# Shaping a minibinder against a DUF4265 domain-containing protein

A loop tyrosine of the target, a DUF4265 domain-containing protein, lies against the first helix of a 64-residue minibinder, ringed by its side chains. The binder's second helix runs along a target strand, and loops at both ends reach further across the surface.

Target sequence: MADQFREHPSKTSRLVNGTLIPLTSALEANETVWFVLPTADGDEQVWEGLLAYRPSDIDRAEVRAIPLFAYDLNYGDEVAVISSDEGALVATDVVTDNGRYTFRVWLEDGDASVMRELVREFGEMGCSIEPYSDRLLGLGCERSAAQAVADALSAGEKAGRFVYETGRQQTR

Starting binder sequence: RFFFSFFSSDSITRREFLKILIIQKVYYFGFDESDVENLDDLSDDELLELFQEKREEVRSRFFR

The two are predicted to dock like this:
Amino acid sequence: MADQFREHPSKTSRLVNGTLIPLTSALEANETVWFVLPTADGDEQVWEGLLAYRPSDIDRAEVRAIPLFAYDLNYGDEVAVISSDEGALVATDVVTDNGRYTFRVWLEDGDASVMRELVREFGEMGCSIEPYSDRLLGLGCERSAAQAVADALSAGEKAGRFVYETGRQQTR
Amino acid sequence: RFFFSFFSSDSITRREFLKILIIQKVYYFGFDESDVENLDDLSDDELLELFQEKREEVRSRFFR
Repeated sequence: MADQFREHPSKTSRLVNGTLIPLTSALEANETVWFVLPTADGDEQVWEGLLAYRPSDIDRAEVRAIPLFAYDLNYGDEVAVISSDEGALVATDVVTDNGRYTFRVWLEDGDASVMRELVREFGEMGCSIEPYSDRLLGLGCERSAAQAVADALSAGEKAGRFVYETGRQQTR
Repeated sequence: RFFFSFFSSDSITRREFLKILIIQKVYYFGFDESDVENLDDLSDDELLELFQEKREEVRSRFFR
């Protein structure tokens, strides 16, 4: 199986008066930074490409997308970057953890009204939201909301509405 | 005609989402690699159960 390269099809947004509006910081993104996800030696890899802001020609960038697969990486984190031989920016380490939380949610029902209700529910709790497909979205939130968001996600999964995953496993 | 790599991000399936995250848990957190040897043999329900099991193992190792 060949390497997988997964880019994000939309921008991180916040619910404003019933409408998803891209974050200004997401609109300021000027780079894509590639994250290699751990696998067995010699196996084909998954690469996640995240929008990022690189303020100058330094070896740092700020993440401006909600990670779908990468762990312990959140919107607004600062990462160290290098250029590959092909000119792509590749992350080497997280250098500043900005204290945000990440969740990823797979909807068991693909009807558009289900996605709209979920967006309203978590948007009203203060989450930033990044749709990836008809069934998959990322949620970002501040530490102060993280427990309430996690509780709501746990309850929704027990009810069979969706499957979720937590992206943050460590405090930095 | 060229196939662009981003068509895979447009069509990720439930199985692909769960499998990628299970594999990431095993290698990122250092679980037993035997857990990923037979993923394609699992039914959808078995795959979800494994995903949930690994999520709870991560939680217990890092958060009790």

All structures and outcomes here come from computation, not from experiment. Each trial makes a replacement in the working design, the best binder so far, and only a predicted improvement is carried forward.

## The first helix and the N-terminal loop

With Y27F in place, predicted binding is about the same as for the starting design. Either ring rests against target P38, T39 and A40, which suggests that the hydroxyl adds little. The binder keeps Y27.

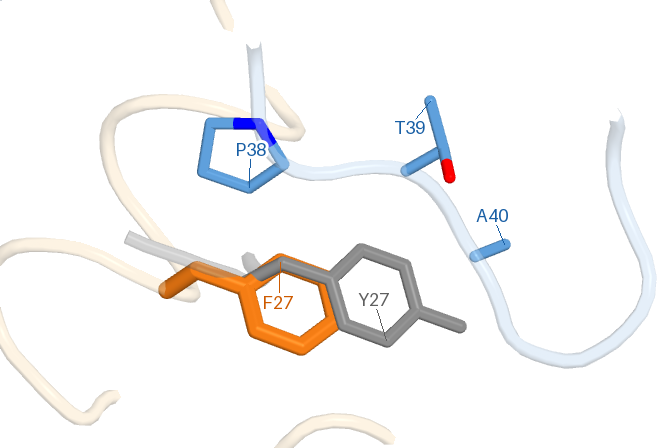
Y27F beside target P38, T39 and A40, with the old side chain gray, the new one orange and target residues blue. Here and below, any dashes link polar atoms that lie close in one sampled model; the text goes by what most predictions agree on, which may be fewer bonds.

T13L is expected to impair binding severely. Binder T13 only grazes target W106, yet leucine leaves the complex without a reliable pose. The contacts do not explain this; threonine may help cap the first helix, which begins just after it.

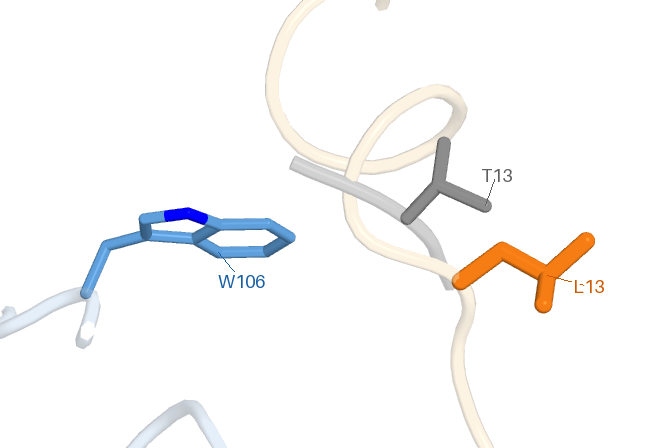
T13L with target W106.

Were the binder to take on F3L, the predicted result would be little change in binding. The loop phenylalanine has no stable partner, while leucine meets target S10. That small polar residue presumably offers little to a hydrophobic side chain.

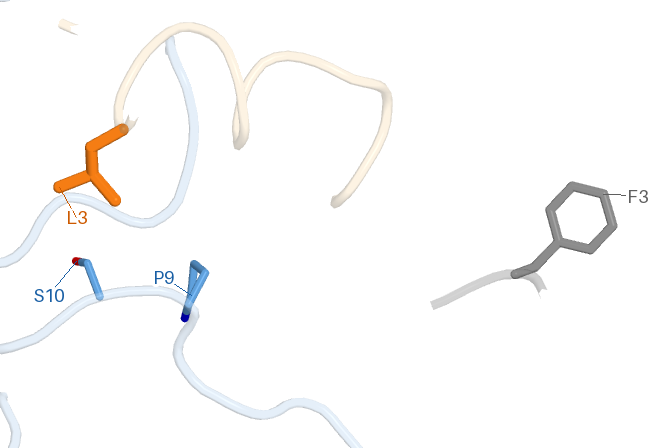
F3L with target P9 and S10, the old binder overlaid on the new pose.

Per the model, binding after S5F moves neither up nor down. Both the serine and the new phenylalanine merely brush the target's own F5, so the added ring seems to find nowhere to bury itself.

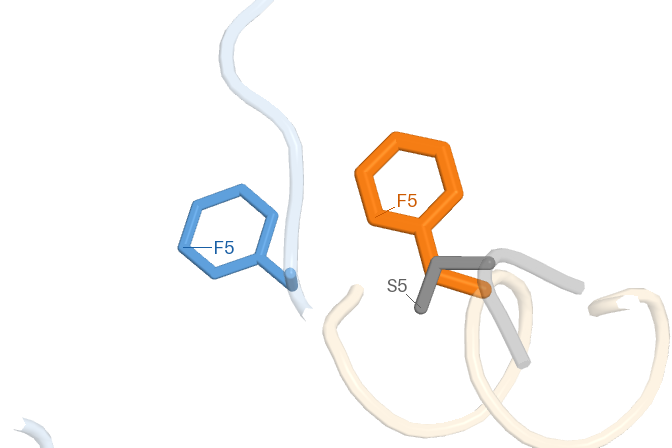
Binder replacement S5F with target F5.

## The second helix and the target strand

R55F has a plain consequence for predicted binding: a loss. Binder R55 forms a salt bridge with target E157 and a hydrogen bond to the Y164 backbone. Phenylalanine preserves the packing against target Y164 and E165 but can make neither polar bond, which likely accounts for the drop.

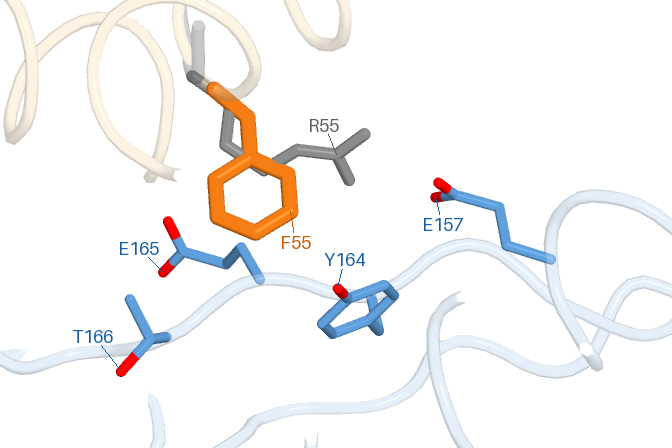
R55F with target E157, Y164, E165 and T166.

With L48W in place, modelled binding is far weaker than for the working design. Leucine sits against target V163, and tryptophan also reaches E108. Meanwhile binder F17, L21 and Q24 lose contact with target R104, Y71 and L37, respectively, so the bulky indole may unseat the first helix.

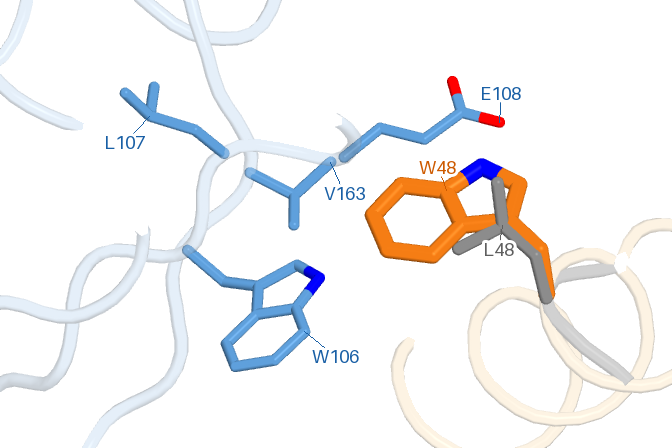
L48W with target W106, L107, E108 and V163, the old binder overlaid on the new pose.

F51I is predicted to weaken binding sharply. The ring lies across target V163, Y164 and E165, whereas isoleucine scarcely reaches E165. The binder shifts, and its L21 leaves target F69 and Y71. A broad, flat side chain appears to hold the helix on this strand.

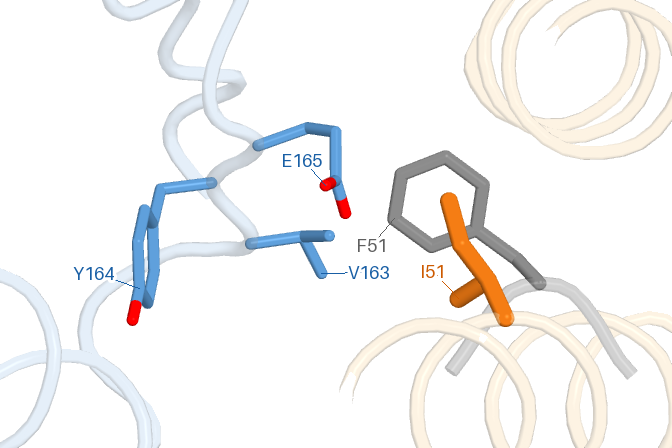
F51I with target V163, Y164 and E165.

## Around target F69

Were the binder to adopt I12A, a large loss of binding would be expected. Loop residue I12 nestles against target R6 and F69, and with alanine no dependable pose emerges. A methyl group is probably too short to fill this space.

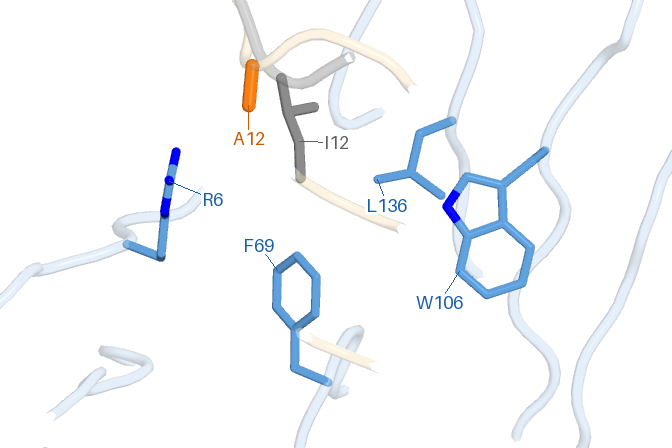
I12A with target R6, F69, W106 and L136.

Modelled binding after L21Y moves steeply downward. From the first helix, L21 touches target F69, Y71 and E165, but the tyrosine variant cannot be placed with confidence. Its large, rigid ring may not fit among these neighbors.

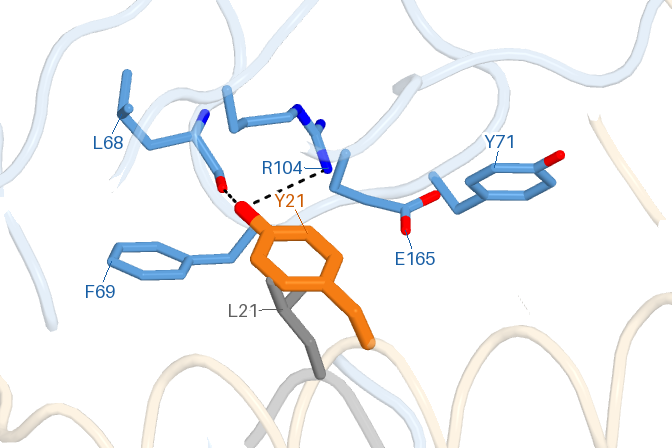
L21Y with target L68, F69, Y71, R104 and E165.

For I12F, the computed effect on binding is negligible. Phenylalanine retains target R6 and F69 and adds W106, Y132 and L136. However, binder L21 loses target F69 and Y71, so gains in the loop may be offset in the helix. The working design is still the starting sequence.

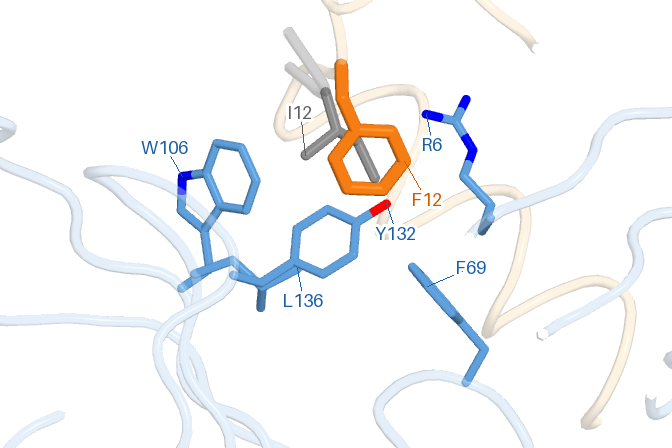
I12F with target R6, F69, W106, Y132 and L136.

## Polar side chains near target Y164 and Y71

With R59E in place, predicted binding is essentially unchanged. On the second helix, arginine hydrogen-bonds to target Y164; glutamate bonds to both Y164 and T166 and leans on Y164. A positive charge seems unnecessary here, though the replacement is not kept.

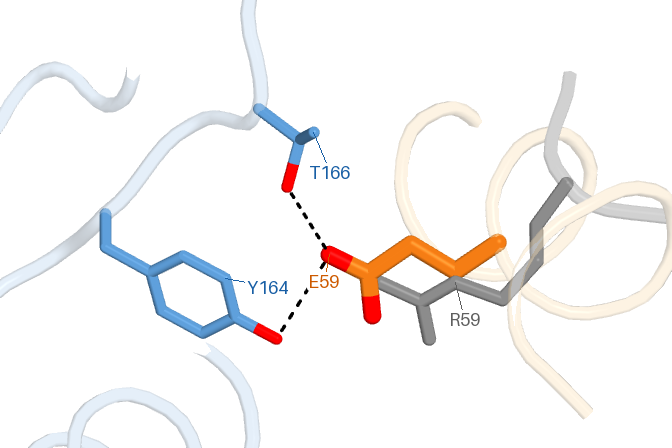
R59E with target Y164 and T166.

K25M is predicted to improve binding, and it enters the working design. On the first helix, lysine rests on target Y71, hydrogen-bonds to it and forms a salt bridge with E165. Methionine gives up the polar bonds but lies against both residues, perhaps sparing the cost of partly burying a charge. Binder I23 also gains contact with target P38, and binder R59 a hydrogen bond to the backbone of target A150, so the benefit may not be purely local.

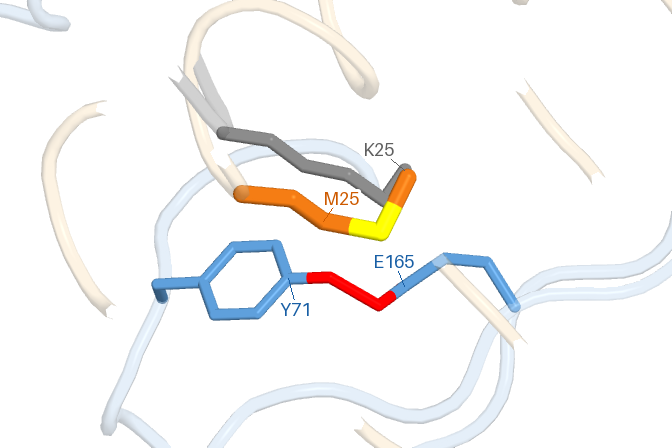
K25M with target Y71 and E165.

Were this new working design to take on Q24N, the predicted result would be a large loss of binding. Binder Q24 now hydrogen-bonds to the backbone of target F69 while touching L37, P38 and Y71. Asparagine, one methylene shorter, keeps the bond and Y71 but misses L37 and P38. The amide alone is apparently not enough without the reach.

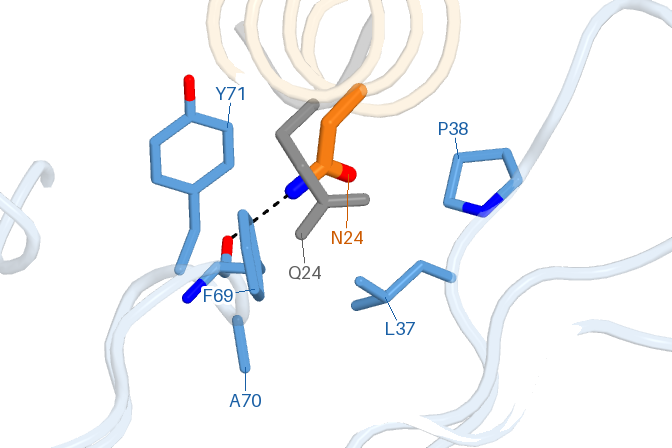
Q24N with target L37, P38, F69, A70 and Y71.

## The loops at either end

Per the model, binding after I12F, now tried alongside M25, moves downward. Isoleucine already reaches target Y132 as well as R6 and F69, so phenylalanine adds only W106 and L136. These contacts do not explain the decline, but the trial shows that a replacement can fare differently in a new background.

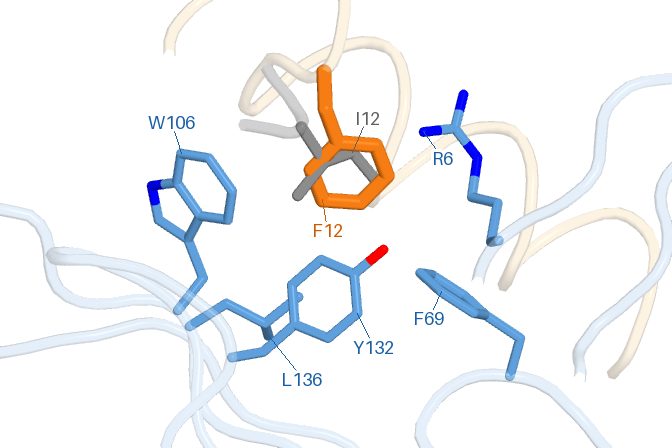
I12F with target R6, F69, W106, Y132 and L136.

The computed consequence of F63M is a large loss of binding. Initially beside target Q169, this C-terminal ring now sits among target Y101, F103, A146, Q147, A150 and T166. Methionine makes no lasting contact, which suggests that the aromatic ring anchors the tail in this pocket.

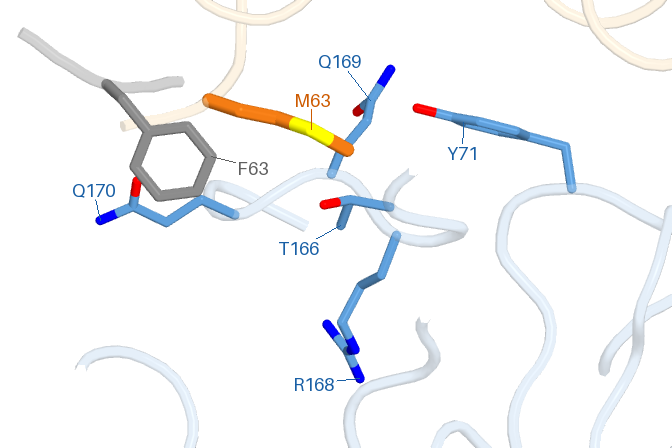
F63M with target Y71, T166, R168, Q169 and Q170, the old binder overlaid on the new pose.

## The middle of the first helix

With L18I in place, predicted binding roughly matches that of the working design. Leucine only skims target V163 and isoleucine has no consistent partner, so there seems little to gain or lose. L18 stays.

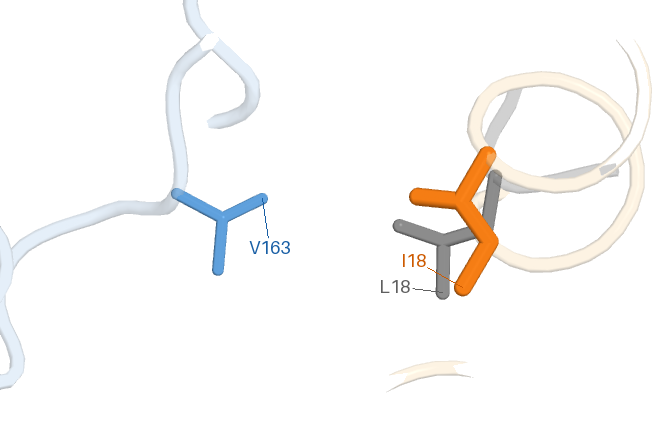
L18I with target V163.

L21A is expected to make little difference to binding. Leucine now contacts target F69, R104 and E165, while alanine hardly reaches E165. A new hydrogen bond from the backbone of binder S11 to target R6 may compensate, or leucine may simply contribute little. Alanine is not carried forward.

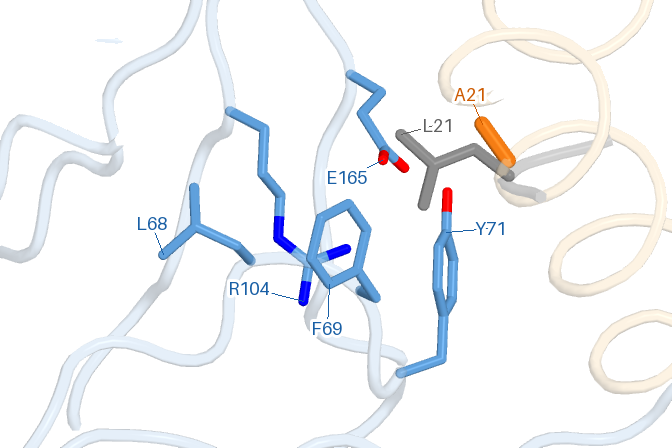
L21A with target L68, F69, Y71, R104 and E165.

Were the binder to take on L21M, the result would be an improvement in predicted binding, so this replacement is kept. Methionine holds leucine's contacts with target F69, R104 and E165 and adds Y71. Its flexible, unbranched chain plausibly threads into a space that leucine fills imperfectly, alanine leaves empty and tyrosine overcrowds.

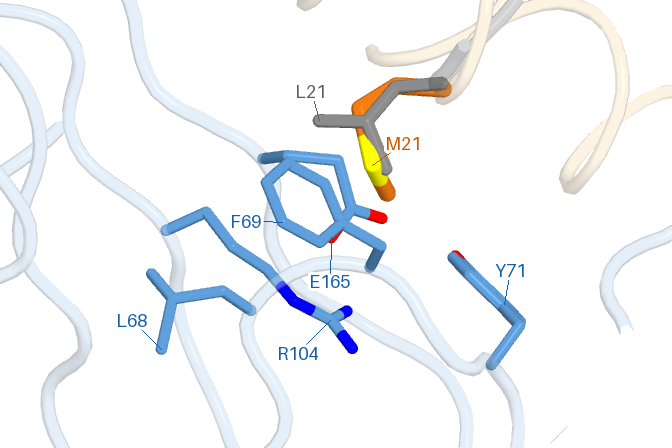
L21M with target L68, F69, Y71, R104 and E165.

## The whole interface

The best design carries L21M/K25M. It is predicted to bind far better than the starting design, and its interface is modelled with confidence.

Final binder sequence: RFFFSFFSSDSITRREFLKIMIIQMVYYFGFDESDVENLDDLSDDELLELFQEKREEVRSRFFR

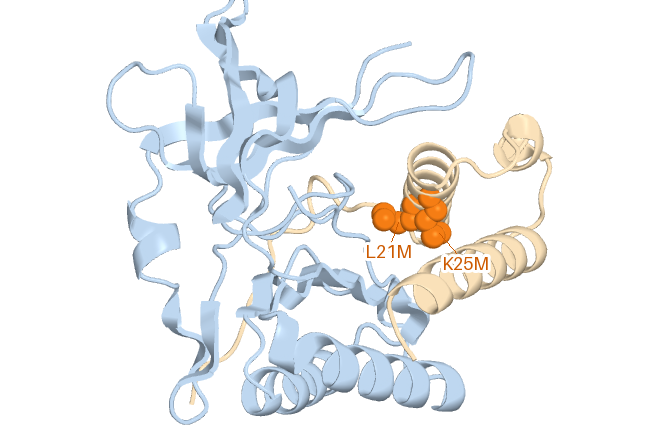
The final complex, with the target pale blue, the binder pale orange and the L21M/K25M side chains as orange spheres.

On the binder's first helix, the predictions favor flexible, nonpolar methionines at 21 and 25 against target Y71, with a glutamine at 24 long enough to reach target P38. On the second helix, they favor the modestly sized L48 and flat F51 against the target strand from V163 to E165, and positively charged R55 paired with target E157. In the loops, they favor aliphatic I12 beside target F69 and aromatic F63 in the pocket by target Y101 and F103.

They argue against bulky rings at binder positions 21 and 48, shorter side chains at 12 and 24, removing the rings at 51 and 63, and giving up the polar bonds at 55. Positions 3, 5, 18, 27 and 59 each tolerate the replacement tried, with no predicted gain.